The target is Stage II sporulation E from Pseudomonadota.

Target sequence: MSSARFPAVLDSLAPVRDLVKQSAVAAGLSSAQAYRLMLAVDEVATNIIVHGYQENGLSGVLDLTLTLEDGDIIVTLEDDAVPFDPASLDPPLDEDLAQPLDDREEGGLGIMLAMDGVDRFAYERTEGRNRNRFAVRIREG

Starting minibinder sequence: SIEERMRETLADIEWAIKWIKEAYEHYEKTGRLSPRLAKWFIFLFELLAILLREYRRLAEEAQ

Predicted complex (target, then binder):
């Protein structure tokens, strides 16, 4: 089990990506699986920072935990921003919905990419914290 | 087996190509290459390169 805390700012995304990729490879994911997991975490973390904190004038932290459970790598990303379910972001829509939706449309596309890149994804809100969990099955030859 | 690993790698290649196409369609629709969209292209092309090298390695090993 690995844990790290980062300030909830965009500059934290590079070290978050590095930690996820390094930990995933160390735990047994292929380079490709680790890259997909890193990408998924990066997209959700970006949305938390932008839509959970910045848009609401808030500051805080991101808590990242990696665990192993029965052949799965589990990444848990937690924050104390406003409630923000990643699935609430709209996927790309008809352009008639105007320019203010461009960031939300990209965010929605990024979430679709993230969810499609991992084996399981779950969001929950508990005791004033958001929790996003990503699971990827370790492939054994 | 090598054949099983090749099949898995090819599926991953197809996944990366799918999302490169989605990113490009978004670019075409909006006419803009945002920093976020550029990031997706960078990440997806890097992933695709990793996968293609792995596939080539497996194909050579299968000979």
């Amino acid at each position: 089990m690995s844990s790290a805390r980062f300030p909830a700012v965009l500059d934290s995304l590079a070290p978050v990506r590095d930690l996820v990729k390094q930990s995933a490879v160390a735990a047994g994911l292929s380079s490709a699986q680790a890259y997909r997991l890193m990408l998924a975490v990066d997209e959700v973390a970006t949305n938390i920072i932008v839509h959970g904190y910045q848009e609401n004038g808030l500051s805080g932290v991101l808590d990242l935990t990696l665990t192993l459970e029965d052949g799965d790598i589990i990444v848990t990303l937690e924050d104390d921003a406003v409630p923000f379910d990643p699935a609430s972001l709209d996927p790309p829509l008809d352009e008639d919905l105007a320019q203010p939706l461009d960031d939300r449309e990209e965010g929605g596309l990024g979430i679709m990419l993230a969810m499609d890149g991992v084996d399981r994804f779950a969001y929950e809100r508990t005791e004033g914290r958001n929790r996003n969990r990503f699971a990827v099955r370790i492939r054994e030859g | 087996s090598i054949e099983e690993r090749m099949r898995e790698t090819l599926a991953d290649i197809e996944w990366a190509i799918k999302w490169i196409k989605e990113a490009y369609e978004h670019y075409e629709k909006t006419g803009r290459l945002s920093p976020r969209l550029a990031k997706w292209f960078i990440f997806l092309f890097e992933l695709l390169a990793i996968l293609l090298r792995e596939y080539r390695r497996l194909a050579e090993e299968a000979q």

All structures and binding outcomes here are computational predictions, and none has been measured.

## Design 1: W19I

W19I, in binder helix 1, is computed to be strongly unfavorable, so the starting design remains the baseline. The tryptophan lies against target M112, L113 and D116 and hydrogen-bonds to D116. Isoleucine loses M112 and the hydrogen bond, probably because it is shorter and has no side-chain donor. Binder W15 and W40 also lose some packing.

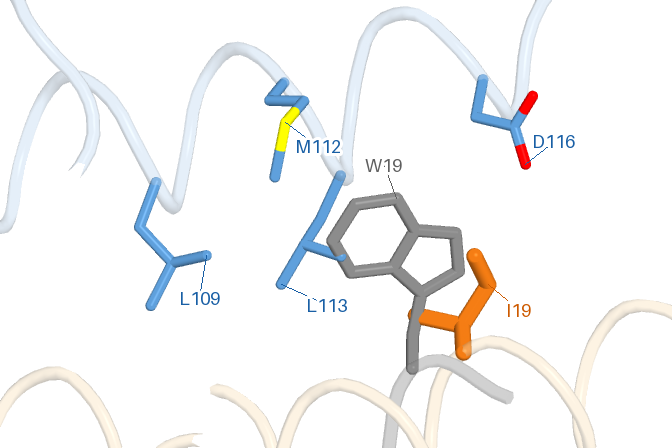
W19I beside target M112, L113 and D116, with the old side chain gray, the new one orange and target residues blue. Only one of the repeated predictions is pictured each time, with dashes for its possible hydrogen bonds; a bond that most other predictions lack is treated as absent in the text.

## Design 2: W40K

In helix 2, W40K is computed to be neutral and is not kept. Lysine turns a hydrogen bond with target E43 into a salt bridge and bonds to the target E106 backbone, but gives up packing against E106 and G110. Binder R36 and K39 lose their own bridges to E43, so gains and losses may cancel.

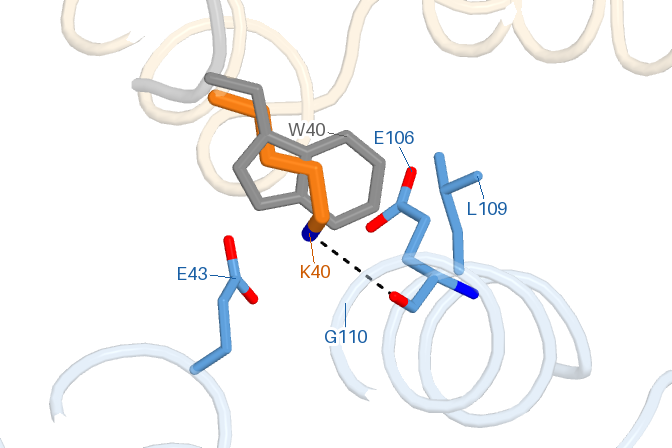
W40K with target E43, E106, L109 and G110.

## Design 3: S34T and L44V

Together, S34T in the loop and L44V in helix 2 are computed to be strongly unfavorable, and both are dropped. Threonine keeps serine's hydrogen bond to target E106 and adds packing there. Position 44 goes from grazing target L39 to grazing L113. These small shifts do not explain the loss or assign it to either mutation.

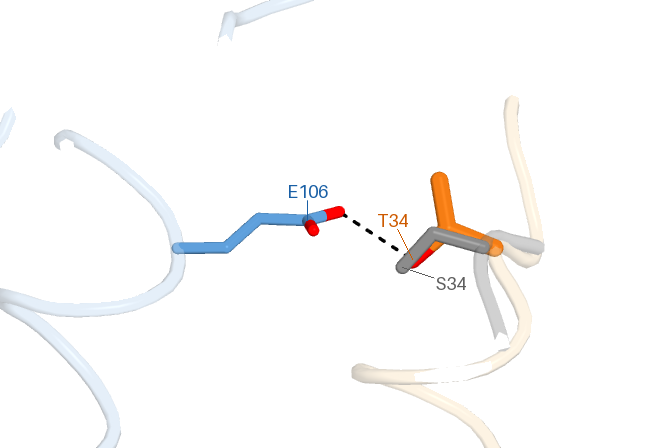
S34T beside target E106.

## Design 4: R36E

The computed effect of R36E, in helix 2, is unfavorable, and the baseline stands. Binder R36 forms a salt bridge with target E43 and a hydrogen bond with target N47. Glutamate loses both and, although it touches target E106, brings a negative charge near E43, which likely repels it. Binder W40 also loses its hydrogen bond to E43.

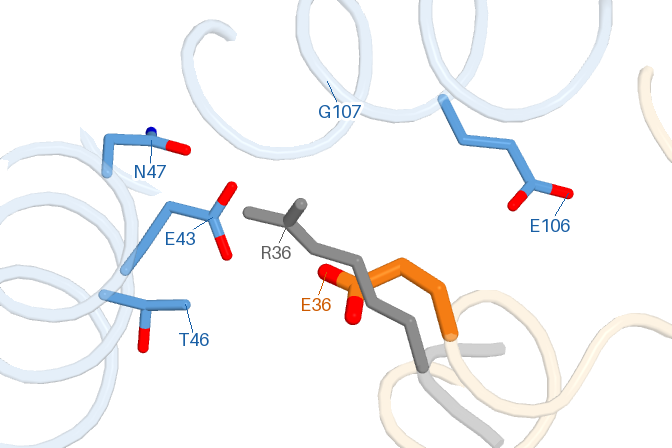
Binder R36E among target E43, N47 and E106.

## Design 5: K18R

K18R, in helix 1, makes no appreciable computed difference, so lysine stays. Both side chains form a salt bridge with target D116, suggesting that either positive group serves here.

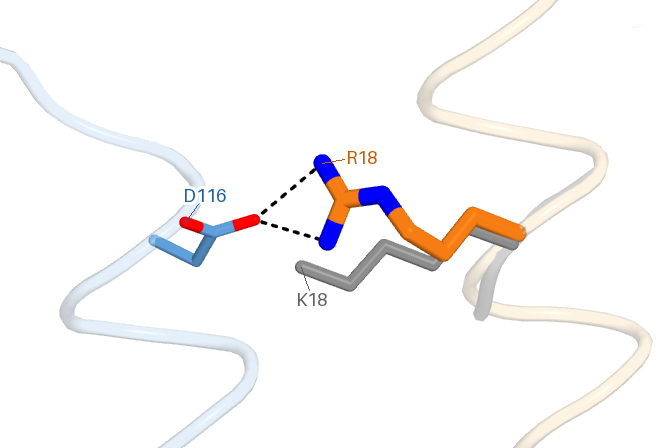
K18R next to target D116.

## Design 6: E8Y

The helix 1 mutation E8Y is computed to be neutral and is set aside. Glutamate only brushes target R139, whereas tyrosine rests against it. Elsewhere, binder E46 loses packing with target Y35. The new contact seems to bring little net benefit.

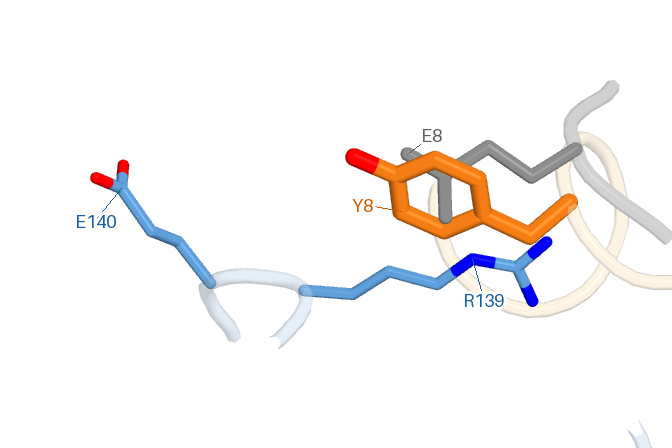
E8Y near target R139 and E140.

## Design 7: W19Y and R36M

Pairing W19Y with R36M, one in each helix, is computed to be highly unfavorable, and neither is retained. Tyrosine keeps the hydrogen bond to target D116 but packs only against L113. Methionine trades arginine's polar bonds to target E43 and N47 for contact with E106 and G107. Binder K18 also loses its salt bridge. Either mutation, or both, could be responsible.

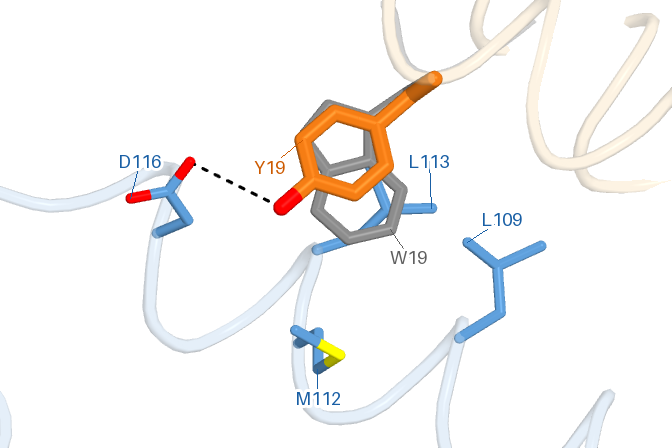
W19Y with target M112, L113 and D116.

## Design 8: W15Y and R36F

W15Y in helix 1 with R36F in helix 2 gives a strongly unfavorable computed result, leaving the baseline unchanged. Binder W15 packs against target R36, L113, D116 and G117 and hydrogen-bonds to D116. Tyrosine loses the L113 and G117 packing and bonds to the L113 backbone instead. Phenylalanine meets target E106, L109 and G110 but cannot replace arginine's polar bonds. The two effects cannot be separated.

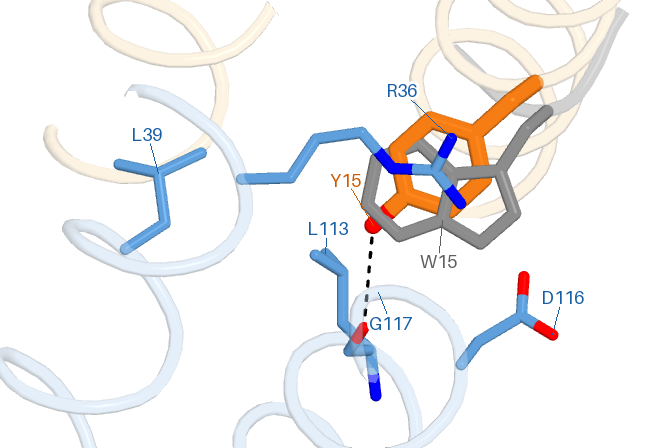
W15Y among target R36, L113, D116 and G117.

## Design 9: W15S and T30Y

W15S and T30Y, both in helix 1, are computed to be unfavorable together and are discarded. Serine hydrogen-bonds to target D116 but supplies none of tryptophan's packing, and binder K18 loses its salt bridge. Y30 touches and hydrogen-bonds to target E105, where threonine has no stable partner. The losses plausibly outweigh the gains, though neither mutation is tested alone.

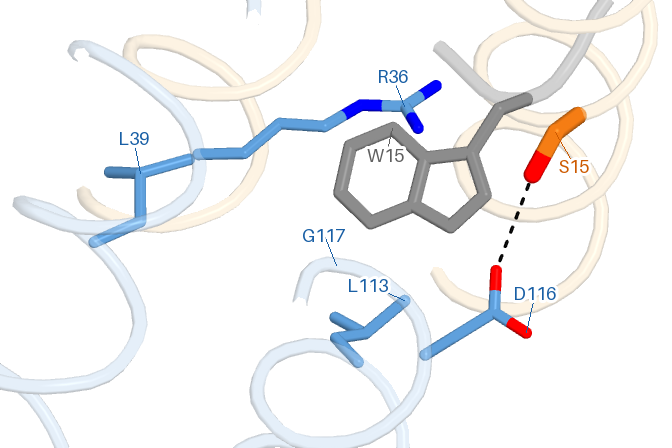
W15S with target R36, L113, D116 and G117.

## Design 10: R36H

R36H, in helix 2, is computed to be about level with the baseline and is not adopted. Histidine gives up the salt bridge to target E43 and the bond to N47, but hydrogen-bonds to E43 and packs against E43 and E106. Set beside R36E, this suggests that a donor for E43 can suffice without a full positive charge.

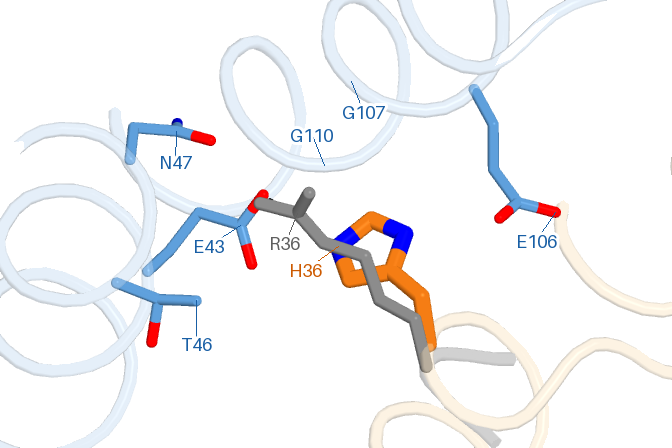
Binder R36H near target E43, N47 and E106.

## Design 11: L44M

An unfavorable computed outcome follows L44M in helix 2, so leucine stays. Leucine skims target L39, and methionine skims both L39 and L113, while binder E46 loses packing with target Y35. These marginal changes offer no clear explanation.

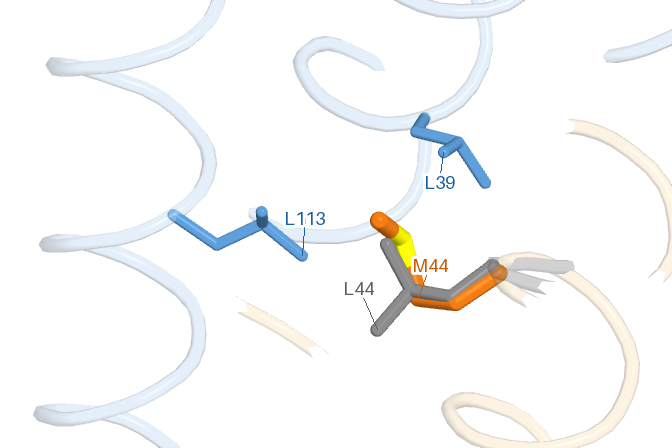
L44M beside target L39 and L113.

## Design 12: R32K and E46D

R32K in the loop and E46D in helix 2 are computed to be neutral as a pair, and the baseline holds. Neither residue at position 32 engages the target consistently. Aspartate preserves glutamate's hydrogen bond and packing with target Y35, which fits the unchanged result.

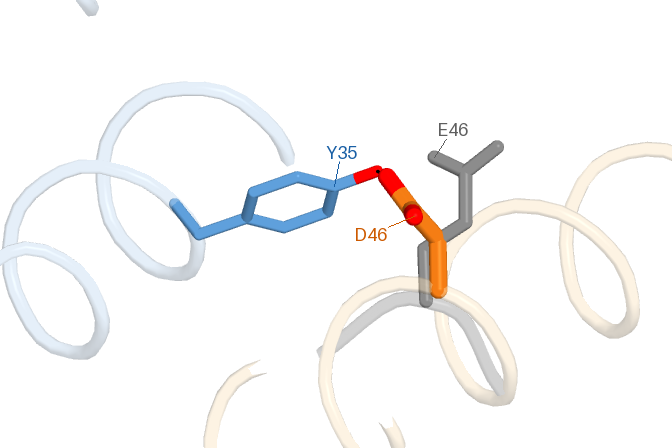
E46D next to target Y35.

## Design 13: L47F and I50M

The helix 2 pair L47F and I50M is computed to be favorable and becomes the new baseline. Phenylalanine keeps leucine's contacts with target A32 and Y35 and also reaches target R36. Position 50 shifts from target Y35 to S31 and A32, while binder L51 and E46 lose some packing. The larger ring and flexible methionine may cover this target helix better, but the credit belongs to the pair.

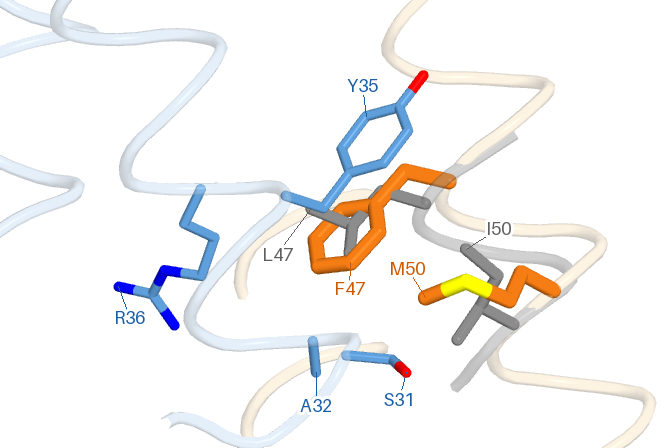
L47F and I50M with target S31, A32, Y35 and R36.

## Design 14: L51F

Added to the new baseline, L51F in helix 2 is computed to be strongly unfavorable and is dropped. Leucine hardly reaches target A32, while phenylalanine sits against S31 and A32. However, binder W15 loses its packing with target D116 and its bond to that residue's backbone, and binder T30 loses contact with target L101. The added bulk may shift the binder at the expense of more valuable contacts.

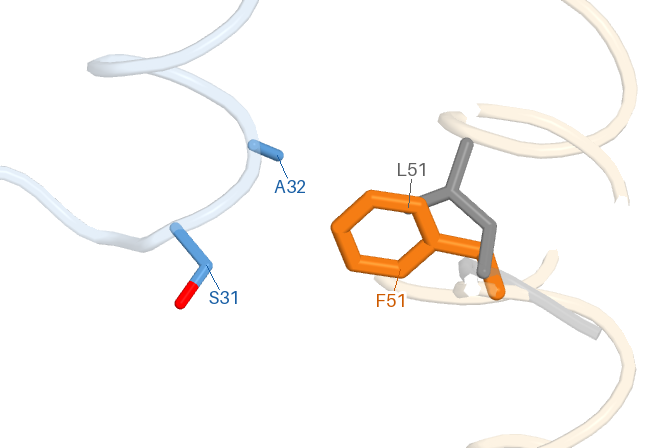
L51F beside target S31 and A32.

## Design 15: W40R

W40R, in helix 2, is computed to be favorable and joins L47F and I50M in the baseline. Arginine replaces tryptophan's hydrogen bond and packing with a salt bridge to target E43, a bond to the E106 backbone and contact with L113. Unlike with W40K, binder R36 keeps its own bridge to E43, and it gains contacts with the E43 backbone and target T46. Arginine's longer reach and extra donors may allow this sharing, although the lysine result comes from an earlier baseline.

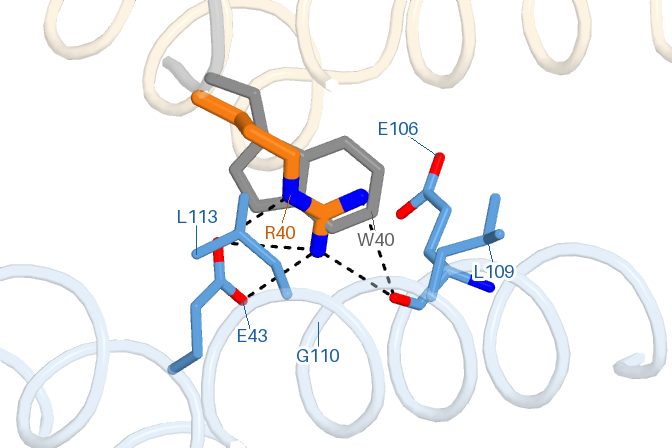
W40R among target E43, E106, L109 and L113.

## Design 16: S34T

Alone, the loop mutation S34T is computed to be neutral, and serine stays. Both hydroxyl groups hydrogen-bond to target E106. This points to L44V as the likelier cause of the loss in design 3, though the baseline has since changed.

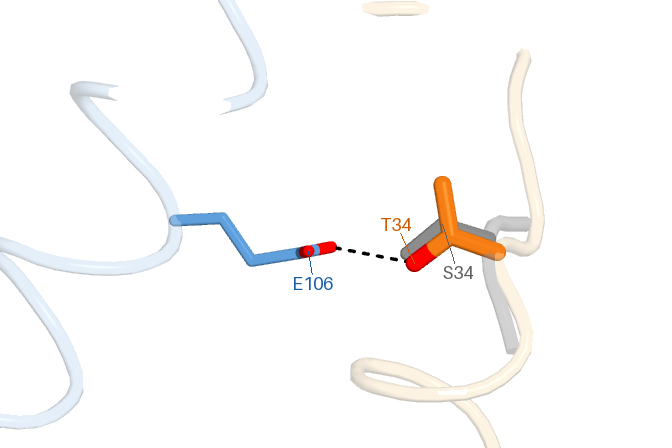
S34T next to target E106.

## What the predictions favor

The best design overall is design 15, which carries W40R, L47F and I50M. It is computed to be far more favorable than the start, with a confidently predicted interface.

Final sequence: SIEERMRETLADIEWAIKWIKEAYEHYEKTGRLSPRLAKRFIFLFEFLAMLLREYRRLAEEAQ

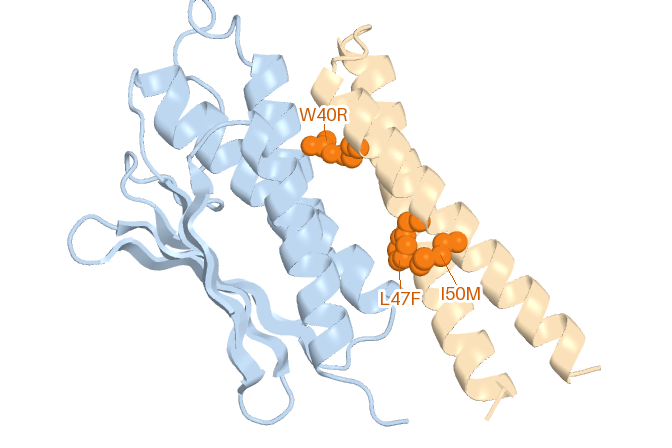
The final complex, with the target pale blue, the binder pale orange and the mutated side chains as orange spheres.

On binder helix 1, the predictions favor tryptophans at 15 and 19, which combine broad packing around target L113 with hydrogen bonds to D116. The evidence is firmer for W19, since W15 changes only in pairs. Beside them, lysine or arginine at 18 pairs with target D116, and binder D12 pairs with target R36.

Facing the target's acidic D42, E43 and E106, they favor positive charges and hydrogen-bond donors: arginine at 40 and arginine or histidine at 36, alongside binder K39 and a small hydroxyl at 34. Further along helix 2, binder F43 covers target R17 and L39, and the hydrophobic pair F47 and M50 suits target S31, A32, Y35 and R36.

The predictions argue against shrinking either helix 1 tryptophan, placing an acid at binder position 36, replacing binder L44 despite its modest contact, or putting a bulky aromatic at binder position 51.